# Reading a Nanobody Interface on an AraC Family Transcriptional Regulator

Target, an AraC family transcriptional regulator from a Betaproteobacteria bacterium: MSAITIETVHVKERPILCIRHIGPYQGIGLAFTALEDELAQLGIKAEAMLALYHDNPAVTPQASLRSDAAAQVCENHHIATQRLTADRIAAGRFARWIHKGPYSGLHTTWQAGYQAMHQLGLQSKGICYEEYLNDPCHTAPEDLMTAIYQQIE

Starting design, a nanobody numbered sequentially along the chain: QVQLVESGGGLVQTGDSLRLSCAASGRTDSIYAMGWFRQAPGKERELVAAIFWDIDITYYADFAKGRFTISRDNAKNMLYLRMSSLKPEDTAVYYCAARDVPFSVTAGRYYAYWGQGTQVTVSS

Co-folded model of the target and the binder:
């Protein structure tokens, strides 16, 4: 396993609009379908697209896993629809590392990052999420970049 | 790097059933989901149904619910569409498509791989 570079970063509060997915994390595309439809109907351009993960698959049944398809927005003031939730990722300290390559390889990069965190004595707390740094429609799969964030104390 | 070949199209009568097949080959280990799209003359291509490759979750367009069934056989790298109670308005070229990204399943721009299409014609 190639070495993973962990950065500890202070991340400012991130206002988001999100749609919850309940079930196996691989099905989050259903939530992204609804999210992208809602954003288009409202004419809102996302500053970033994110996936938030709230449960550990090792201890939570697949049918009960909670994740969010999310869009960071400039302002989420009172955007009220039946499907969109306005929320925020609180400011805090995060371990961050980068996945370069196809999204099918993300699982391996998550695991490598947690192994590196363990070796550095960093403890997982709170939330974790992915940020998709470039557009898959205009980027070769080998050049895709995804940032992985895990909250730490 | 993924090749898709459809089969099973043809001419049928109103009320008939038909099963479309799609053989996937190449680097299929990266597939996130597959889908069937259709395009009638003079119309835009539209999603019919999609299925996730590693889990039993499906998505159907409203017109397909209750009449069409998407399924897959991962061991054979096959995707299927069973269409029942066919109507003349189902006449179209049907395309198999595959994607390696987790975003909106209805957005055709996310499907990087497409078959050549198979014609389905439903007569009165």
């Amino acid at each position: 396993m190639s070495a993973i570079t962990i950065e500890t970063v202070h991340v400012k509060e991130r206002p988001i609009l999100c749609i919850r997915h309940i079930g196996p994390y691989q099905g989050i595309g259903l939530a992204f379908t609804a999210l992208e439809d809602e954003l288009a109907q409202l004419g809102i351009k996302a500053e970033a697209m994110l996936a938030l993960y709230h449960d550990n698959p090792a201890v939570t049944p697949q049918a009960s896993l909670r994740s969010d398809a999310a869009a960071q927005v400039c302002e989420n003031h009172h955007i009220a629809t039946q499907r969109l939730t306005a929320d925020r990722i609180a400011a805090g300290r995060f371990a961050r590392w980068i996945h370069k390559g196809p999204y099918s390889g993300l699982h391996t990069t998550w695991q490598a990052g947690y192994q590196a965190m363990h070796q550095l004595g960093l403890q997982s707390k709170g939330i974790c999420y992915e940020e998709y740094l470039n557009d898959p429609c205009h980027t070769a799969p080998e050049d895709l970049m995804t940032a992985i964030y895990q909250q730490i104390e | 790097q993924v090749q898709l070949v459809e089969s099973g199209g043809g001419l049928v009568q109103t009320g008939d059933s038909l099963r479309l097949s799609c053989a996937a080959s190449g680097r299929t280990d990266s597939i996130y989901a597959m889908g069937w799209f259709r395009q009638a003359p003079g119309k835009e291509r539209e999603l019919v149904a999609a299925i996730f490759w590693d889990i039993d979750i499906t998505y159907y367009a409203d017109f397909a619910k209750g009449r069409f069934t998407i399924s897959r056989d991962n061991a054979k790298n096959m995707l299927y569409l069973r269409m029942s109670s066919l109507k003349p308005e189902d006449t179209a070229v049907y395309y198999c498509a595959a994607r390696d990204v987790p975003f909106s399943v209805t957005a055709g721009r996310y499907y990087a791989y497409w078959g050549q299409g198979t014609q389905v014609t439903v007569s009165s």

Everything below is computed: a structure prediction model's view of each interface decides how a design ranks, and no laboratory assay is involved.

## The middle of CDR3 and the first part of CDR2

What happens with tyrosine in place of Val105? In the starting design, which is the first working design, this CDR3 valine rests against the target's Gly29, and its backbone hydrogen-bonds to the target's Thr33.

The mutant ranks far lower, and the working design stays as it is. The model no longer places the binder with confidence, so there are no new contacts to read. A likely reason is size: a large aromatic ring may not fit where a compact valine sits.

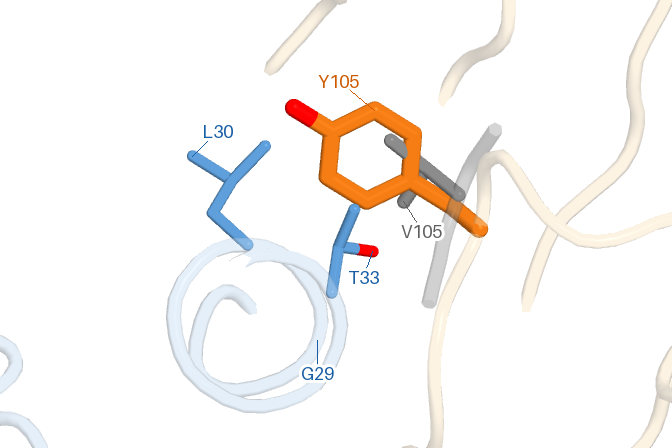
Tyrosine (orange) in place of the binder's Val105 (gray), with the target's Gly29, Leu30 and Thr33 in blue. Each close-up shows one of several predicted models, with close polar atoms joined by dashes; the text counts only contacts that most of the models share.

What does leucine in place of Ser104 do? The binder's serine touches the target's Thr33 and Glu36, and its backbone hydrogen-bonds to Glu36.

The model predicts a large loss, so Ser104 stays. The mutant's placement is too uncertain to show what leucine touches. Leucine is bulkier than serine and nonpolar, which probably suits a spot beside a charged glutamate poorly.

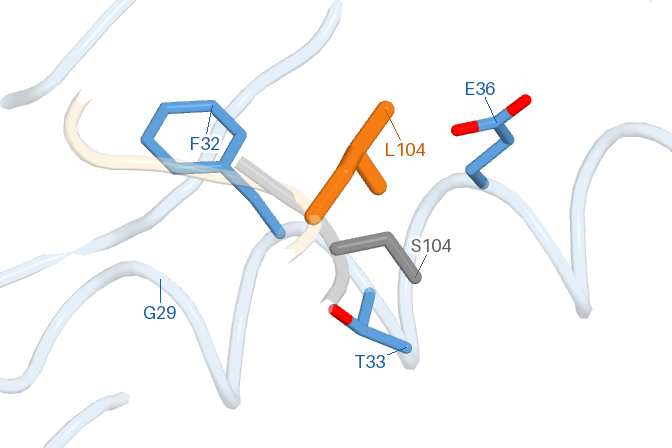
Leucine in place of the binder's Ser104, near the target's Gly29, Phe32, Thr33 and Glu36.

How does the design fare with threonine in place of Phe52? This CDR2 phenylalanine lies across the target's Gln26, Gly27, Gly29 and Leu30.

It ranks lower, a plain loss rather than a large one, and the phenylalanine is kept. Again the predicted pose is unreliable. Threonine is much smaller and has no ring, so it probably covers less of this surface.

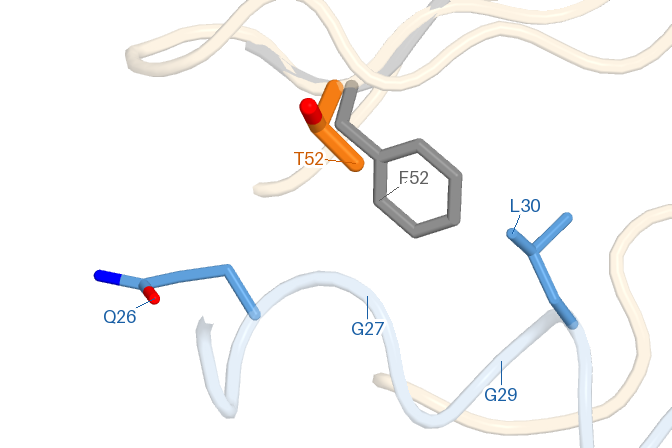
Threonine in place of the binder's Phe52, facing the target's Gln26, Gly27, Gly29 and Leu30.

## The far end of CDR3

Can lysine stand in place of Tyr110? The binder's tyrosine hydrogen-bonds to the target's Glu36 and also lies against Pro136 and Cys137.

The lysine mutant is predicted to bind far more weakly, and the working design is unchanged. No trustworthy arrangement emerges. Lysine's positive charge could in principle attract Glu36, but it lacks the aromatic surface that tyrosine offers to Pro136 and Cys137, and that may be what is missed.

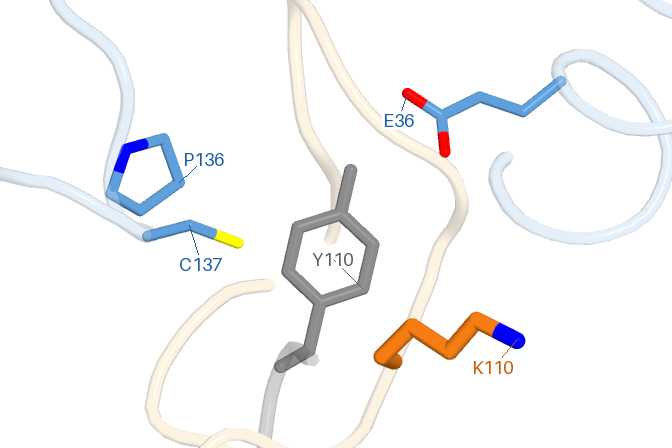
Lysine in place of the binder's Tyr110, beside the target's Glu36, Pro136 and Cys137.

What follows from tyrosine in place of Arg109? The arginine forms a salt bridge with the target's Glu36 and touches Cys137.

This mutant ranks far lower, and Arg109 remains. The model cannot settle on a pose. Tyrosine is large but uncharged, so the salt bridge has no replacement, which is the simplest explanation.

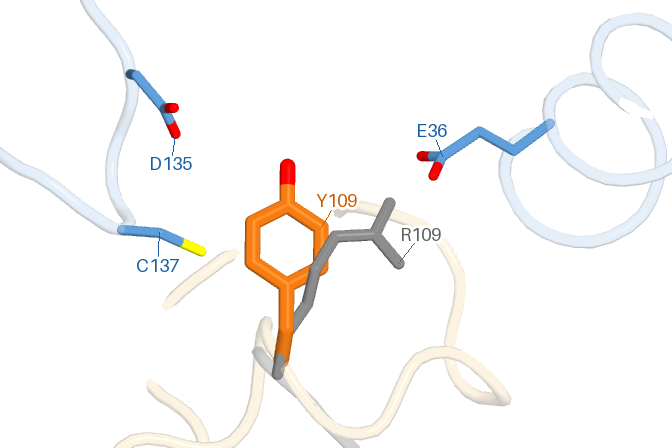
Tyrosine in place of the binder's Arg109, with the target's Glu36, Asp135 and Cys137 drawn.

And asparagine in place of Arg109? The same salt bridge to the target's Glu36 and the same contact with Cys137 are at stake.

The result is a predicted loss, plain but not as large as the one with tyrosine, and the mutation is dropped. The pose is once more uncertain. Asparagine is polar but neutral and shorter than arginine, so the likely reason is again the missing positive charge.

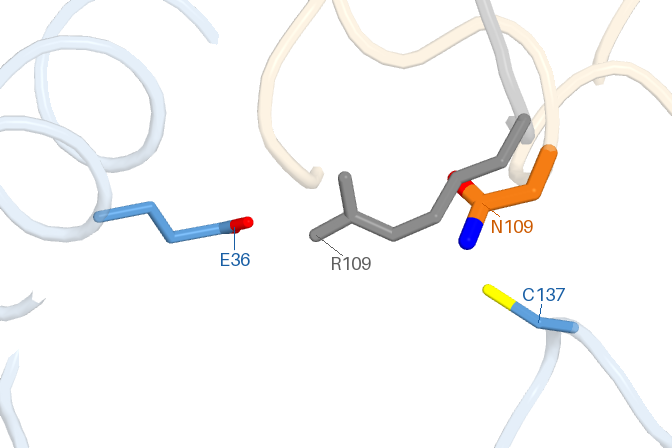
Asparagine in place of the binder's Arg109, near the target's Glu36 and Cys137.

## From the start of CDR3 to its centre

What does valine in place of Asp100 change? The binder's aspartate sits at the edge of the interface, with only slight contact to the target's Tyr103 and Pro141.

The mutant ranks far lower, so the aspartate stays. The model loses confidence in the whole placement. Such slight contacts do not explain so large a drop; removing a negative charge may matter in some way that they do not show.

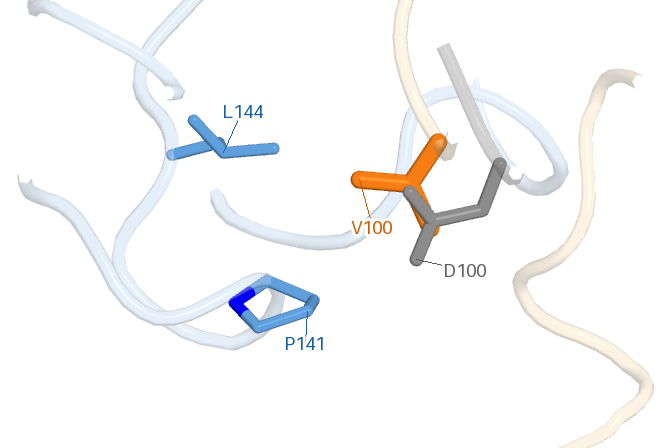
Valine in place of the binder's Asp100, with the target's Pro141 and Leu144 drawn.

What if Ser104 loses its side chain, with glycine in place of Ser104? The serine touches the target's Thr33 and Glu36, and its backbone bonds to Glu36.

A large loss is predicted, and the working design carries on unaltered. No dependable pose is available. Glycine still has a backbone, but it gives up serine's small polar side chain and makes the loop more flexible; either could contribute.

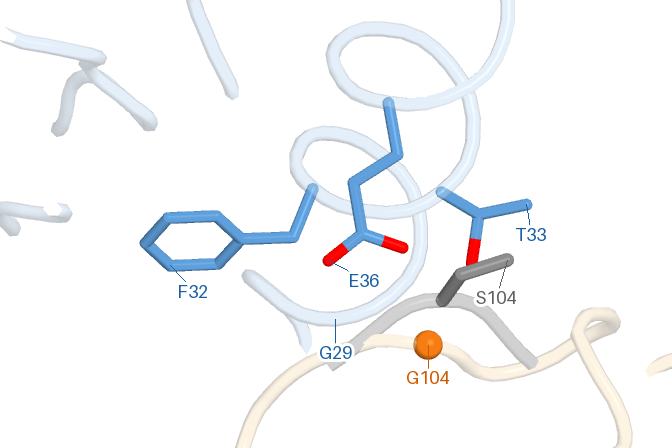
Glycine in place of the binder's Ser104, near the target's Gly29, Phe32, Thr33 and Glu36.

How does histidine fare in place of Phe103? The binder's phenylalanine is surrounded by the target's Phe32, Tyr103, Tyr132 and Pro136, a largely aromatic and nonpolar setting.

The histidine mutant is predicted to bind far more weakly and is set aside. Its position on the target is unclear. Histidine keeps a ring, but a smaller and more polar one, which probably suits these neighbours less well.

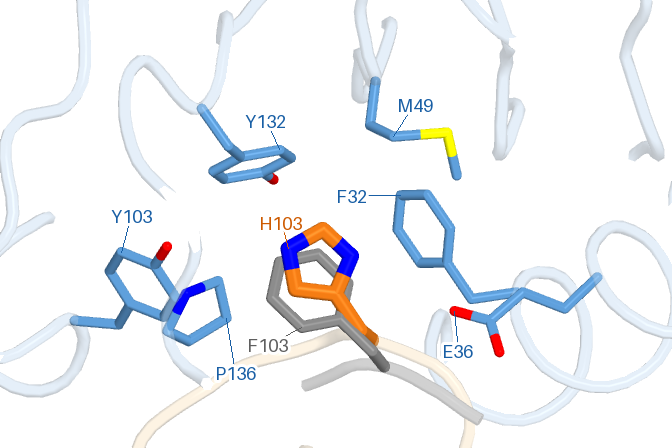
Histidine in place of the binder's Phe103, among the target's Phe32, Glu36, Met49, Tyr103, Tyr132 and Pro136.

## Along CDR2

What does methionine do in place of Phe52? The phenylalanine covers the target's Gln26, Gly27, Gly29 and Leu30.

It ranks far lower, and Phe52 is retained. The model offers no firm pose. Methionine is nonpolar but flexible and not aromatic, so greasiness alone does not seem to be enough here. Why it falls further than threonine is not something the contacts explain.

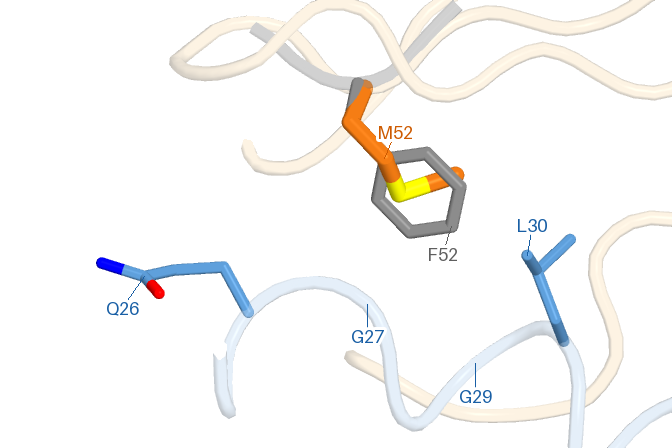
Methionine in place of the binder's Phe52, facing the target's Gln26, Gly27, Gly29 and Leu30.

What comes of valine in place of Ile55? The binder's isoleucine touches the target's Pro24 and Gln26.

This mutant ranks higher, a plain predicted gain, and becomes the working design. Valine touches the same two target residues, so the contacts do not explain the improvement. The slightly smaller side chain may simply fit more comfortably.

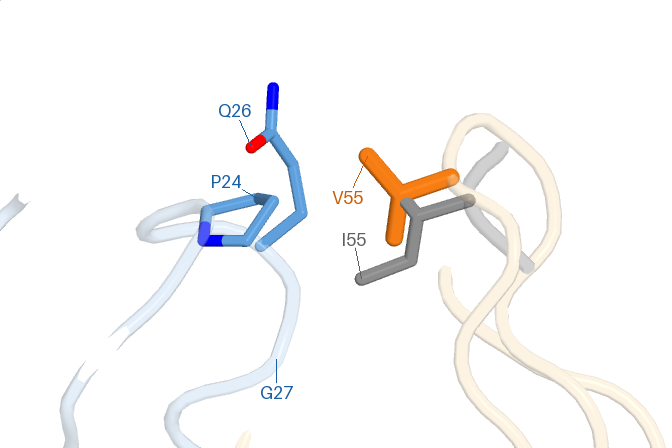
Valine in place of the binder's Ile55, beside the target's Pro24, Gln26 and Gly27.

## The CDR3 centre and the CDR2 edge

With Val55 now in place, what does tyrosine do in place of Phe103? The change adds one hydroxyl group to a ring that sits among the target's Phe32, Tyr103, Tyr132 and Pro136.

The mutant ranks far lower, and the working design keeps its phenylalanine. No confident placement results. The ring is still there, so the likely problem is the added polar group, which may be poorly accommodated in nonpolar surroundings.

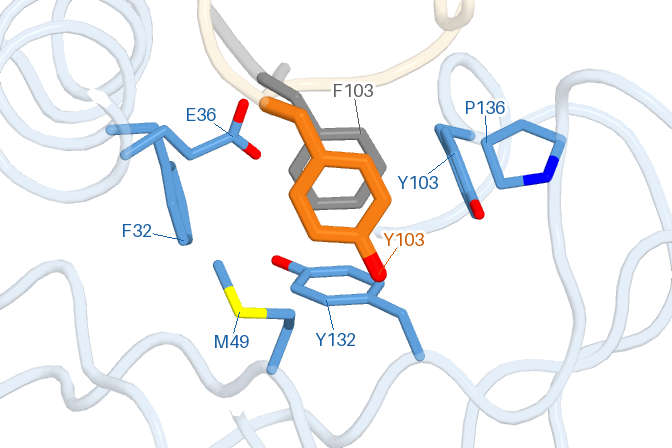
Tyrosine in place of the binder's Phe103, among the target's Phe32, Glu36, Met49, Tyr103, Tyr132 and Pro136.

What about serine in place of Ile57? This CDR2 isoleucine rests on the target's Leu30.

The model predicts a large loss, and Ile57 stays. The binder's placement becomes uncertain. Serine is small and polar, so it probably makes a poor partner for a leucine.

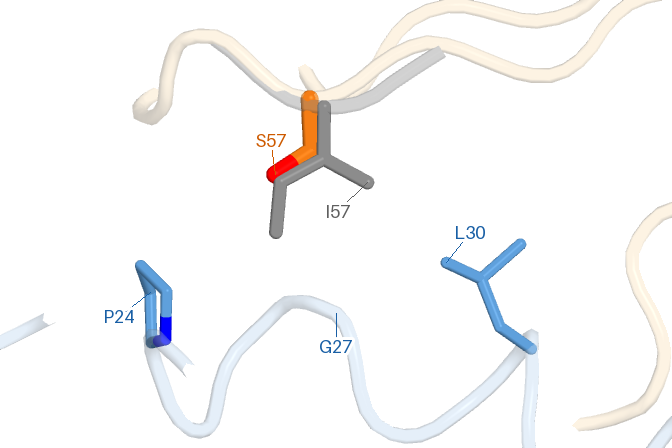
Serine in place of the binder's Ile57, near the target's Pro24, Gly27 and Leu30.

And leucine in place of Phe103? It is nonpolar like phenylalanine but has no ring, and it faces the same target residues: Phe32, Tyr103, Tyr132 and Pro136.

It ranks lower, by a plain margin, and is not carried forward. Here the model does give a readable interface: leucine still touches Phe32, Tyr132 and Pro136 but no longer the target's Tyr103, while the binder's Asp100 gains a contact with Pro141. The lost aromatic contact is a plausible reason.

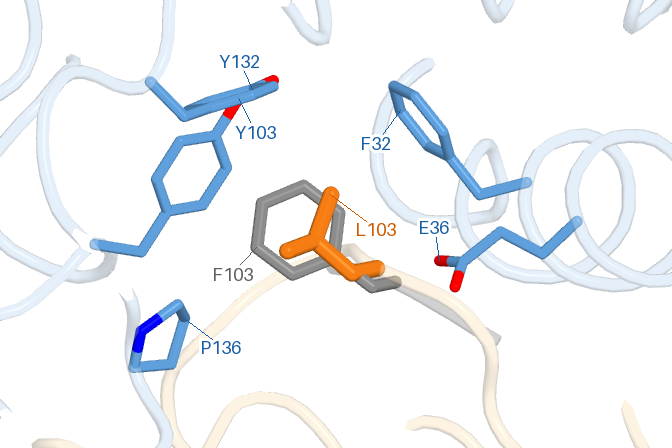
Leucine in place of the binder's Phe103, near the target's Phe32, Glu36, Tyr103, Tyr132 and Pro136.

## Ser104 and the start of CDR3

Does threonine work in place of Ser104? It keeps the hydroxyl and adds only a methyl group, beside the target's Thr33 and Glu36.

The mutant is predicted to bind far more weakly, and serine is kept. The pose cannot be relied on. Since the hydroxyl is retained, the extra bulk is the likelier problem, which suggests a tight spot.

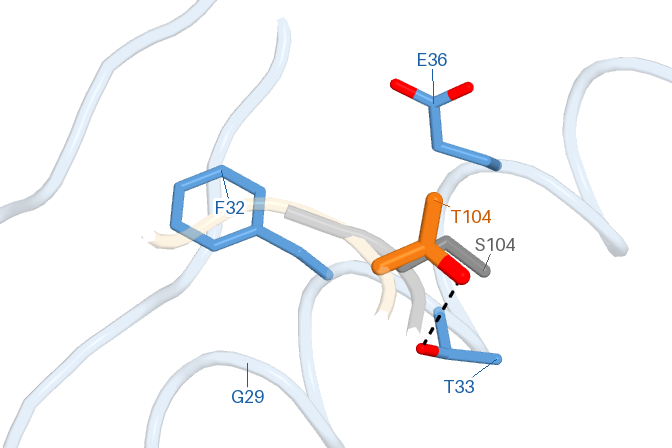
Threonine in place of the binder's Ser104, near the target's Gly29, Phe32, Thr33 and Glu36.

How does leucine do in place of Val101? The binder's valine touches the target's Tyr103.

It ranks far lower, so the working design keeps Val101. The model finds no convincing arrangement. Leucine is as nonpolar as valine but larger, so size is the natural suspect.

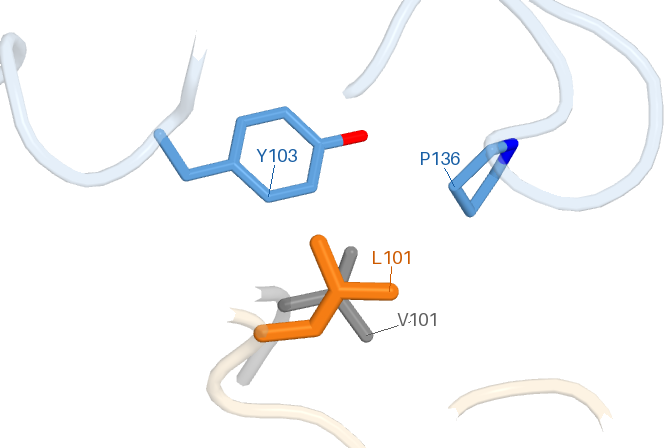
Leucine in place of the binder's Val101, with the target's Tyr103 and Pro136 drawn.

What does asparagine do in place of Val101? It is close to valine in size but polar, and it meets the same target residue, Tyr103.

The mutant ranks far higher, and the mutation is carried forward. Asparagine still touches Tyr103, so the contact itself does not account for so large a gain. A polar side chain may simply suit this position better than a greasy one.

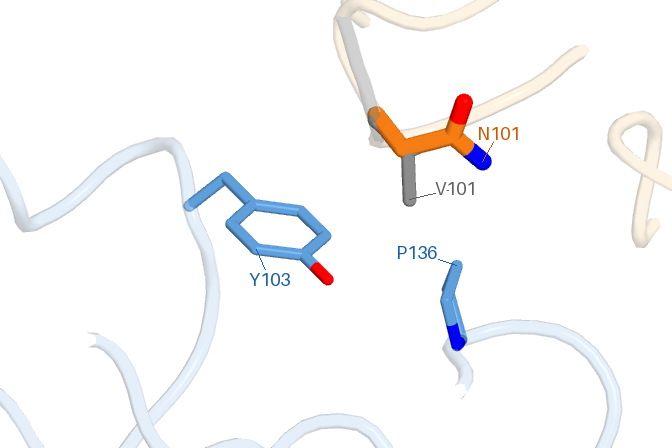
Asparagine in place of the binder's Val101, with the target's Tyr103 and Pro136 drawn.

## The finished interface

The best design carries valine at 55 and asparagine at 101, and ranks far higher than the starting design. In its predicted interface, the backbone of the binder's Pro102 also hydrogen-bonds to the backbone of the target's Gly29.

Final design: QVQLVESGGGLVQTGDSLRLSCAASGRTDSIYAMGWFRQAPGKERELVAAIFWDVDITYYADFAKGRFTISRDNAKNMLYLRMSSLKPEDTAVYYCAARDNPFSVTAGRYYAYWGQGTQVTVSS

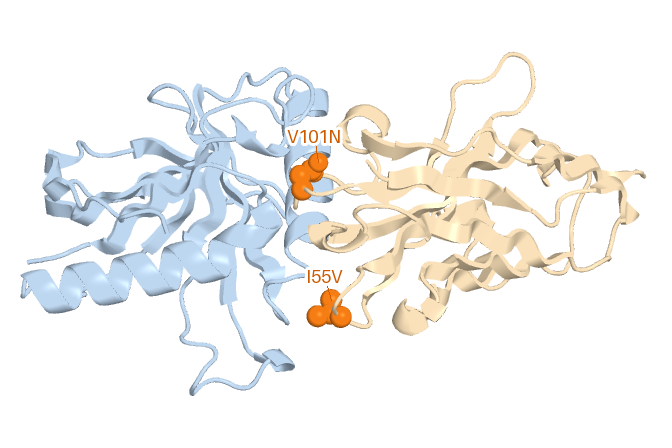
The whole final complex, with the target in pale blue, the binder in pale orange and the side chains that differ from the start as orange spheres.

## What this target wants from a binder

The predictions favor an aromatic, nonpolar side chain at Phe103, among the target's Phe32, Tyr103, Tyr132 and Pro136; losing the ring or adding polarity costs rank. Phe52 is likewise favored over a small polar or a flexible nonpolar residue, and Ile57 over serine against Leu30.

Around the target's Glu36, they favor a positive charge at Arg109, the aromatic Tyr110 and a small serine at 104, where larger side chains and glycine all lose. Val105 is best left compact, and Asp100 left alone, though its role is unclear.

At the remaining positions, valine edges out isoleucine at 55, and asparagine is strongly preferred to valine at 101, while leucine there is to be avoided. The reasons for both gains remain tentative.